Side-chain changes in a minibinder against an MSBL1 MEMO1 family protein

Target, the MEMO1 family protein AKJ51_02900 from candidate division MSBL1: MQGWRNPTVADRFYAGNESDLRSQIEKCFTHAHGPGRVPEVKEGPRELIGLVSPHAGYPYSGPVAAHGFSKLAEDGKPESVVLIGPNHSATGSDVALDSSDGWKTPLGRVPIDVDLRDEILANVEIADLDSSAHSREHSLEVQLPFAQYLFGDDFQIVPICMRRQDLTVCKALGKGIGETISRDVLIVASTDLTHYEPQKDAEEKDKEVIEKMEALDGEGLVNLVTERNFSVCGYGPVSSTIFAARSLVVERGELFKYATSGDIAGPSARGVVGYCSYGFFR

Starting design, a 64-residue minibinder: MNLREEAVAVFEERGLSPNLSAGLAAGAFQYFAVELEGEDIDDPAFADRLNELVDEYIDFVSGV

This is the structural model for those sequences.
């Protein structure tokens, strides 16, 4: 079925009209927990392979997301972005690539890279075309306004929703993507970290998670989360991205920012959610 | 038991598997972050409120 995907969480996670959304993104960039300025977009060198980015509402995780997108601005516009996120809706196939024409947000519309999507499908046997997994999923949608703010609608996307995040899936998806993409493609792994624990506990658990990223250890990340029952929602997206980066001969990683909802929005008796922006570089 | 574990339990009471319930709980809390701000988990009214939000989230993701 052809058609454009309408936003499903506008006015819930981010402002629902263009001018307010642009202002909100700028406030994320200039926030005390953000990078401190709206970035300048540069033409290269295109060394960023993958970006780990949070997906809570912009008032909570937006300043942290802004660090990653600021680094992306300095690295130059990719032609396509492979967006990998967890399934929060419990619907759809285990690894769902979107089949729409593209996605709309208040900032415009971004087309699906059909050729890249179909190549990934051909290389990843466990992946399926399935727009139903994406219809109410926010984790990838919330990444788009940041990219559109930087680059307009002048890029394409391949949204991938993971209901199944075990190591077998992460290896297959990550290697299939890594063997398919070129320097002109960025991977965005969408995840929040620890959910609703005391600040100190979240910081300690999230440090262990980030250490797996620093070690380029996708297997260790999956094992840490599943064996210790950590509440990281997108450990599969991150692990898949690590496997893809290793296929592309990743040279280093860098933590751009860690903060919690407690740091940004103030203390809560319910605990905090951890957020990071992390990059993998060639 | 923390808030995440309580929400997972509420979804599980509706017959969902542990893995699906964890994803739904995370989604629900992100979706209703503003509504949950300042809530007291020990308030007797909170259990009813959490169930209402869970039901509303299920309606959202199912397209009802």
């Amino acid at each position: 079925m052809q058609g454009w995907r309408n936003p499903t969480v506008a006015d819930r996670f981010y402002a629902g009209n263009e001018s307010d959304l642009r202002s909100q993104i700028e406030k994320c960039f200039t926030h005390a927990h953000g990078p401190g300025r709206v970035p300048e977009v540069k033409e290269g060198p295109r060394e960023l392979i993958g970006l780990v980015s949070p997906h809570a509402g912009y008032p909570y995780s937006g300043p942290v997301a802004a660090h990653g997108f600021s680094k992306l601005a300095e690295d130059g516009k990719p032609e396509s972005v492979v967006l990998i996120g967890p399934n929060h809706s419990a619907t759809g196939s285990d690894v769902a690539l979107d089949s729409s024409d593209g996605w709309k947000t208040p900032l415009g519309r971004v087309p699906i890279d059909v050729d890249l999507r179909d190549e990934i499908l051909a290389n990843v046997e466990i992946a399926d075309l399935d727009s139903s997994a994406h219809s109410r999923e926010h984790s990838l949608e919330v990444q788009l306004p940041f990219a559109q703010y930087l680059f307009g609608d002048d890029f394409q996307i391949v949204p991938i929703c993971m209901r199944r995040q075990d190591l077998t899936v992460c290896k297959a998806l990550g290697k299939g993507i890594g063997e398919t993409i070129s320097r002109d493609v960025l991977i965005v792994a969408s995840t929040d970290l620890t959910h609703y624990e005391p600040q100190k506990d979240a910081e300690e658990k999230d440090k262990e998670v980030i250490e797996k990223m620093e070690a380029l250890d996708g297997e260790g990340l999956v094992n840490l989360v599943t064996e210790r029952n950590f509440s990281v929602c997108g450990y599969g997206p991150v692990s898949s991205t690590i496997f893809a980066a290793r296929s592309l001969v990743v040279e280093r990683g860098e933590l751009f920012k860690y903060a919690t909802s407690g740091d940004i929005a103030g203390p809560s008796a319910r605990g905090v959610v951890g957020y990071c922006s992390y990059g993998f570089f060639r | 038991m923390n808030l995440r574990e309580e929400a997972v339990a509420v979804f599980e009471e509706r017959g969902l598997s542990p893995n699906l319930s964890a994803g739904l709980a995370a989604g629900a809390f992100q979706y209703f972050a503003v509504e949950l701000e300042g809530e007291d988990i020990d308030d007797p009214a909170f259990a009813d409120r959490l169930n209402e939000l869970v039901d509303e989230y299920i309606d959202f993701v199912s397209g009802v």

The site consisted mostly of target loops. The binder's second helix placed Q30 among target H55, H138, D192 and H195, while other residues of that helix met target R12, F13, Y60, A90, R163 and Y196. The first helix reached target S231 and R270, and the third lay against target H88, S89 and R136. Every structure and outcome described here was computed, and none was measured. Each round altered the current lead, initially the starting design.

1. The paired changes F29->Y and I41->V were strongly disfavored by the calculation. Binder F29, in the second helix, had rested against target Y196, while loop residue I41 only grazed target R270. The variant could not be placed reliably. An added hydroxyl may have been hard to accommodate at the aromatic contact, but its effect was not separated from that of the valine.

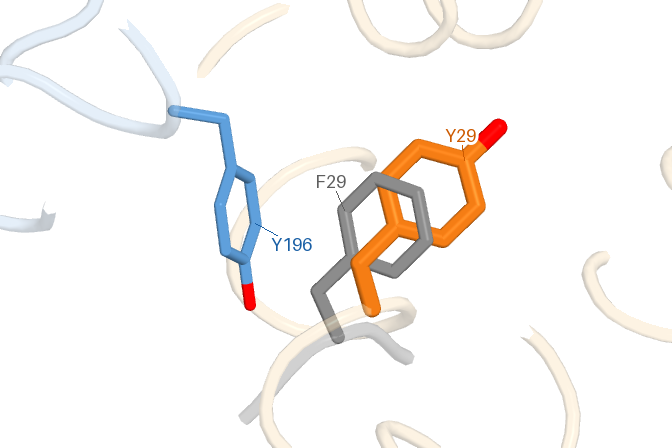
F29->Y beside target Y196, with the old side chain in gray, the new one in orange and the target in blue. The close-ups each come from a single predicted structure, whose polar contacts are dashed; some don't hold up in repeat predictions, and the text doesn't count them.

2. The calculation also weighed heavily against Q30->T with Y31->Q. Binder Q30 had hydrogen-bonded to target H55, H138, D192 and H195, and its neighbor Y31 had packed against target R12 and F13. No dependable pose emerged. Threonine's shorter reach and the loss of the aromatic ring were both plausible causes.

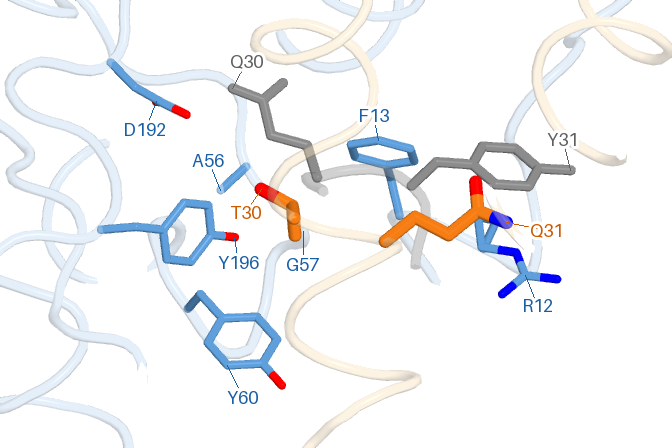
Q30->T and Y31->Q, overlaid on the earlier pose, with target residues including R12, F13 and D192.

3. On its own, F60->L was strongly disfavored. In the third helix, binder F60 had lain against target R136 and made a backbone hydrogen bond to it. The leucine variant had no well-defined placement, suggesting that a flat ring suited the arginine better than a smaller, branched hydrocarbon.

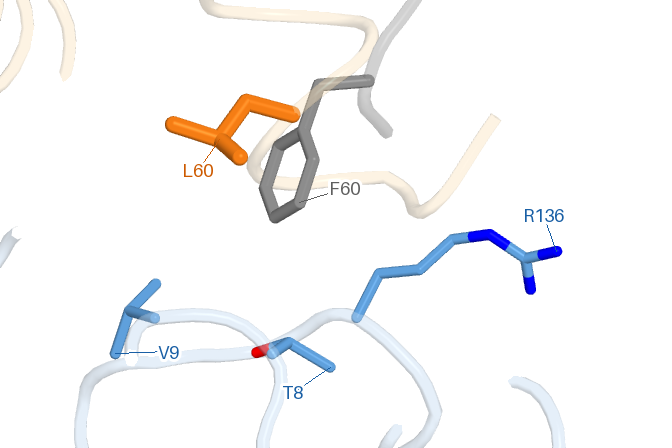
F60->L with target T8, V9 and R136.

4. Y31->D was disfavored by a wide margin. The change removed the second-helix ring that had covered target R12 and F13, and left the complex uncertain. Although aspartate could in principle pair with arginine, this patch appeared to need packing surface more than an opposite charge.

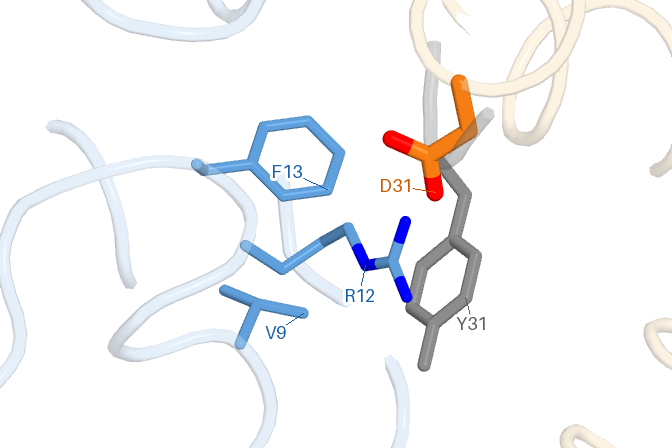
Y31->D, overlaid on the earlier pose, with target V9, R12 and F13.

5. The calculation was essentially indifferent to D40->A, which was not retained. This binder loop aspartate had no persistent target contact, and alanine merely brushed target R270, so the carboxylate seemed to contribute little.

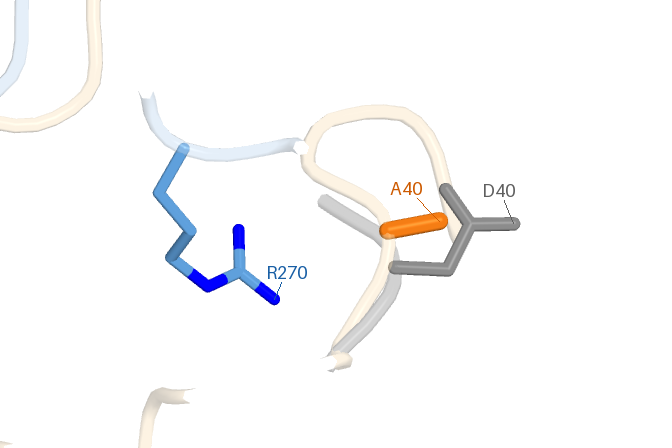
D40->A near target R270.

6. Together, N2->I and R4->K were strongly disfavored. Binder N2, in the opening loop, had scarcely reached target Y196, whereas R4 in the first helix had packed on target S231. Lysine preserved the charge, so the cost may have come from losing arginine's broad guanidinium group or the polar asparagine. No trustworthy pose was available to distinguish these readings.

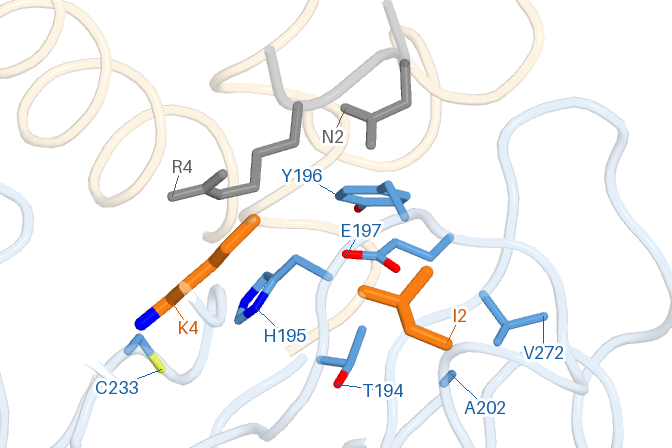
R4->K and N2->I, overlaid on the earlier pose, with target residues including H195, Y196 and E197.

7. E35->Q was sharply disfavored by the calculation. Binder E35, in the second helix, had formed a salt bridge with target R12, and the variant found no convincing orientation. Because glutamine has nearly the same shape, the negative charge was probably what mattered.

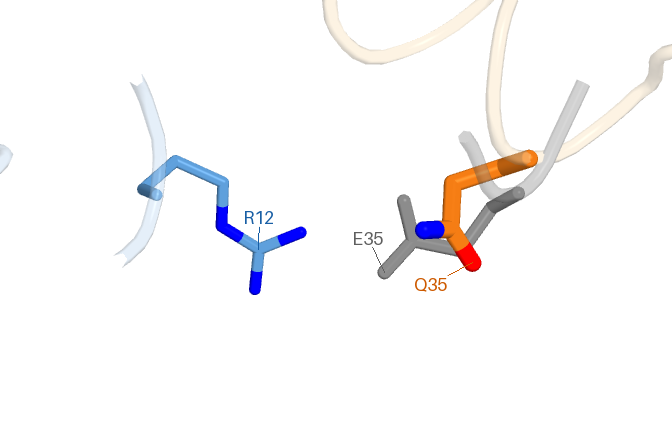
E35->Q beside target R12.

8. The calculation strongly disfavored Q30->G combined with Y31->W. Glycine removed the binder's side-chain hydrogen bonds to the target histidines and D192, and may have loosened the second helix. Tryptophan brought a bulkier ring to the position facing target R12 and F13. The pose was unresolved, and either change could have been responsible.

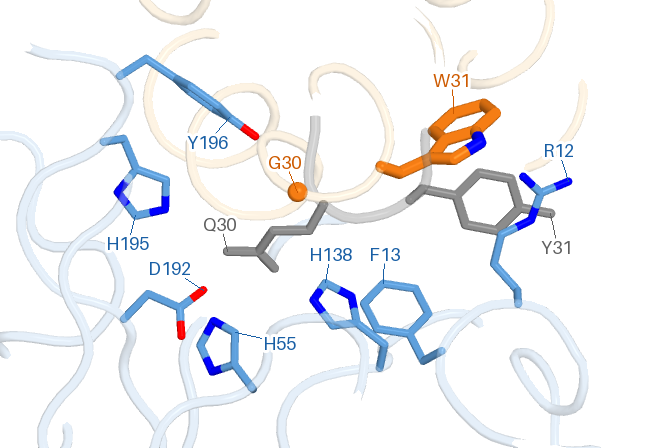
Q30->G and Y31->W, overlaid on the earlier pose, with target residues including R12, F13, H138 and D192.

9. R4->Y was favored, and this variant replaced the starting design as the current lead. The first-helix tyrosine kept arginine's contact with target S231 and added packing on target H195, which binder A26 now also met. An aromatic ring can lie closely against histidine, and this fuller packing plausibly explained the gain.

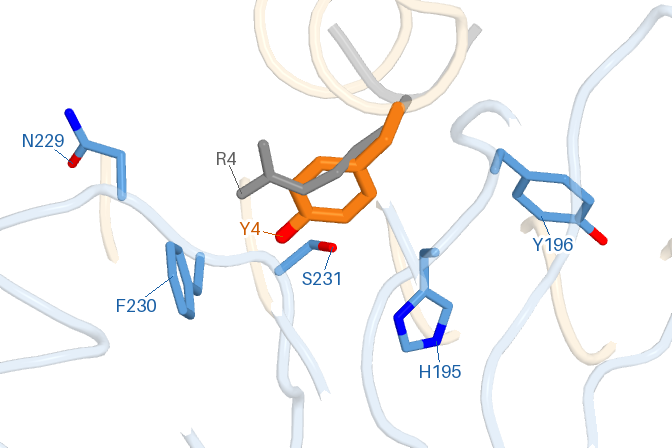
R4->Y with target H195, Y196, N229, F230 and S231.

10. G23->F with Q30->D, both in the second helix, was disfavored. Binder G23 had lightly touched target N87 and H88, whereas phenylalanine reached target Q165. Binder D30 still packed on target F13 and H138, but kept only the hydrogen bond to H138 and sat close to target D192. Repulsion between the carboxylates was a likely cost, although the phenylalanine may have contributed.

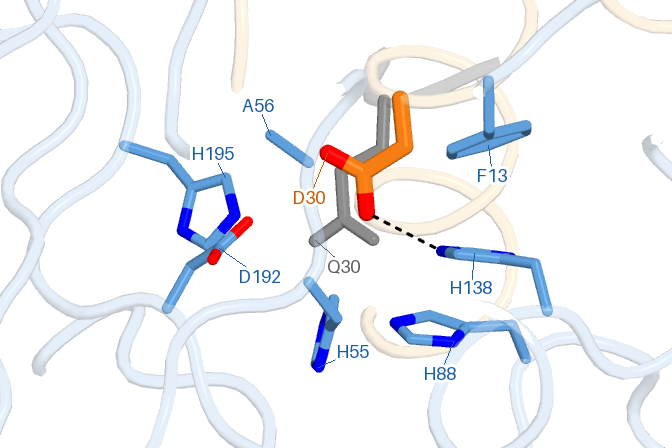
Q30->D among target residues including F13, H55, H138, D192 and H195.

11. N2->T made no appreciable difference, and the current lead stood. Threonine in the binder's opening loop packed on target E197, where asparagine had only skimmed target Y196 and E197, but the firmer contact brought no predicted advantage.

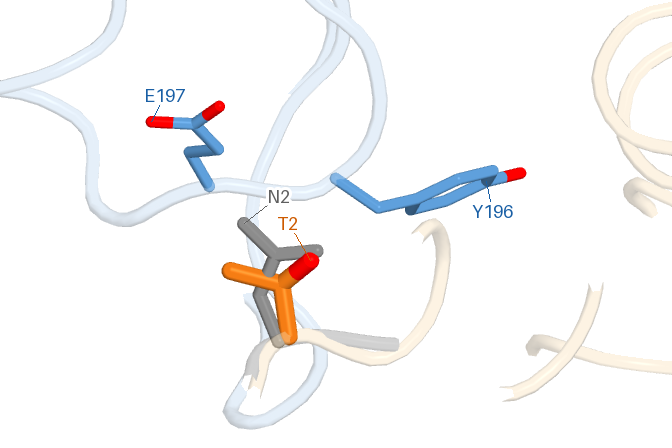
N2->T near target Y196 and E197.

12. G63->E was likewise neutral and was not carried forward. In the binder's terminal loop, glutamate replaced a marginal contact with target R136 by a salt bridge and a backbone hydrogen bond. Binder F60 meanwhile lost its own backbone bond to that arginine, so gain and loss may have cancelled.

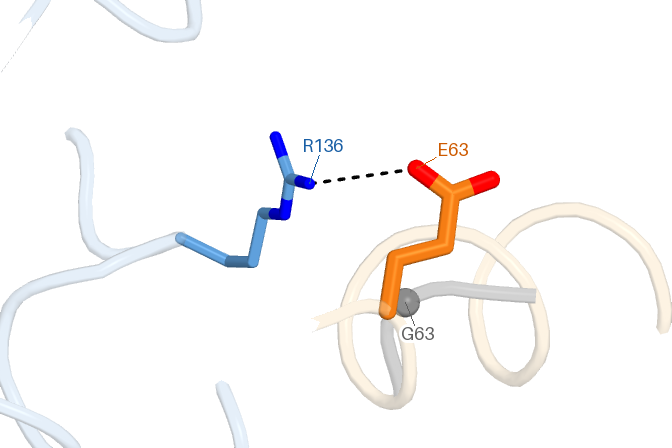
G63->E beside target R136.

13. The calculation strongly favored F29->L, which joined Y4 in the current lead. Binder F29 had both packed on target Y196 and made a backbone hydrogen bond to it, while leucine showed only the packing in this round. The contacts therefore did not explain the gain, though a smaller aliphatic side chain may have let the second helix fit more comfortably.

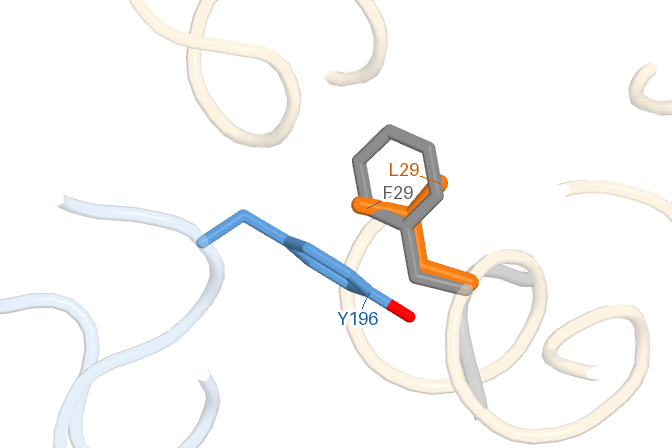
F29->L beside target Y196.

14. G27->Q and E37->A, made together in the second helix, were heavily disfavored. Binder G27 had just reached target H88 and H138, and E37 had packed against and hydrogen-bonded to target Y60. No reliable complex was obtained. Glutamine may have crowded the histidines, or alanine may have given up a useful polar contact.

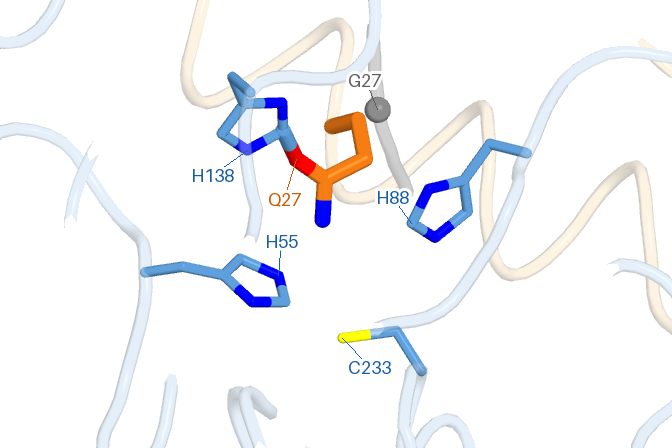
G27->Q with target H55, H88, H138 and C233.

15. The combination of Y4->F and A33->G was disfavored. In the first helix, phenylalanine retained tyrosine's packing on target H195 and S231. In the second, glycine gave up most of alanine's contact with target Y60, and binder A26 lost its packing on target H195. The missing methyl group and added flexibility offered one explanation, but a role for the tyrosine hydroxyl could not be excluded.

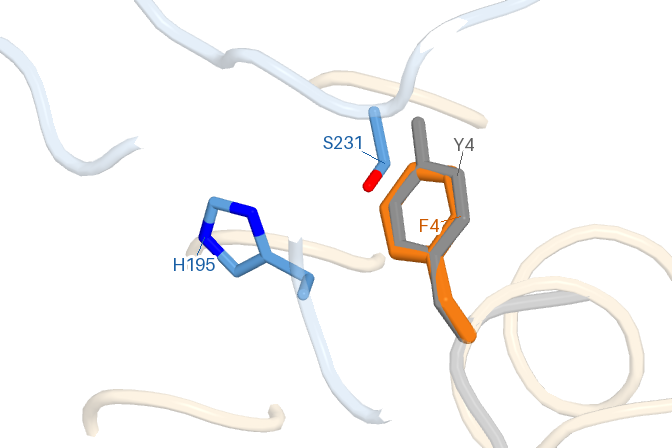
Y4->F with target H195 and S231.

16. The calculation disfavored L36->Y. Late in the second helix, leucine's glancing contact with target Y196 gave way to an equally slight one with target R270, and binder Q30 lost its hydrogen bond to target H55. The larger ring gained no firm packing, but these small differences did not clearly account for the result.

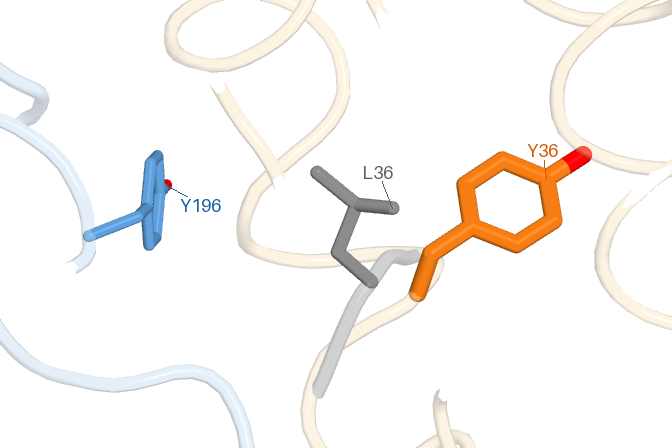
L36->Y near target Y196.

17. L16->Y with L20->D was favored, and both changes entered the current lead. Binder loop residue L16 had made no lasting target contact, whereas tyrosine packed on target A90. In the second helix, D20 kept leucine's contact with target A90 and turned its packing on target R163 into a salt bridge. Binder Q30 gained packing on target A56 but lost its hydrogen bonds to target H55, H138 and H195. The new contacts apparently outweighed those losses, although neither change was tested alone.

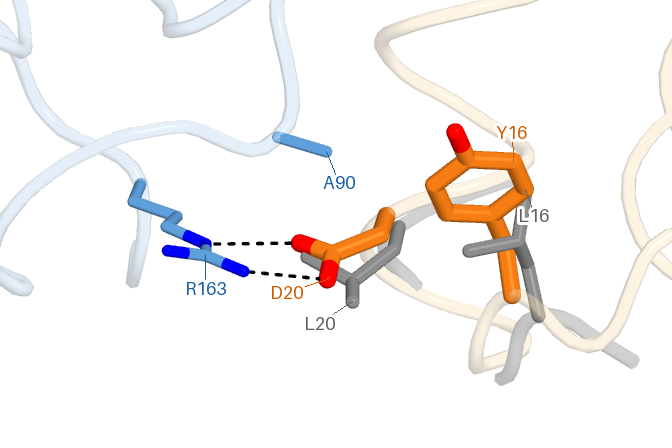
L20->D and L16->Y with target A90 and R163.

The best design overall carried R4->Y, L16->Y, L20->D and F29->L. It was strongly favored over the start, and its interface was predicted with confidence.

Final design: MNLYEEAVAVFEERGYSPNDSAGLAAGALQYFAVELEGEDIDDPAFADRLNELVDEYIDFVSGV

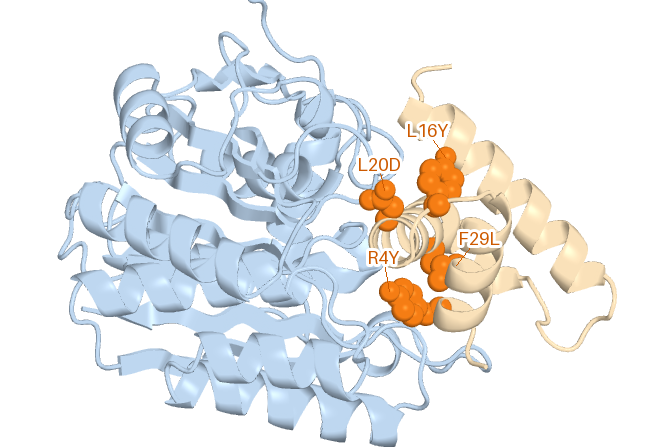
The whole final complex, with the target in pale blue, the binder in pale orange and the side chains that differ from the start as orange spheres.

The predictions favored an interface carried by the binder's second helix, with leucine at 29 against target Y196, tyrosine at 31 over target R12 and F13, and a negative charge at 35 for target R12. Glutamine at 30, hydrogen-bonded to target D192, remained in every lead, although it was only ever replaced alongside another change. On the flanks, the calculation preferred aromatic rings at binder position 4, against target H195, and at 60, against target R136. It also favored binder Y16 and D20 as a pair beside target A90 and R163.

The clearest things to avoid were neutralizing binder E35, exchanging the rings at 31 or 60 for smaller side chains, and placing tyrosine at 36. Less certainly, since the evidence came from paired changes, the predictions argued against a short or acidic residue at binder position 30, bulk at 23 or 27, and trimming A33 or E37 where they met target Y60.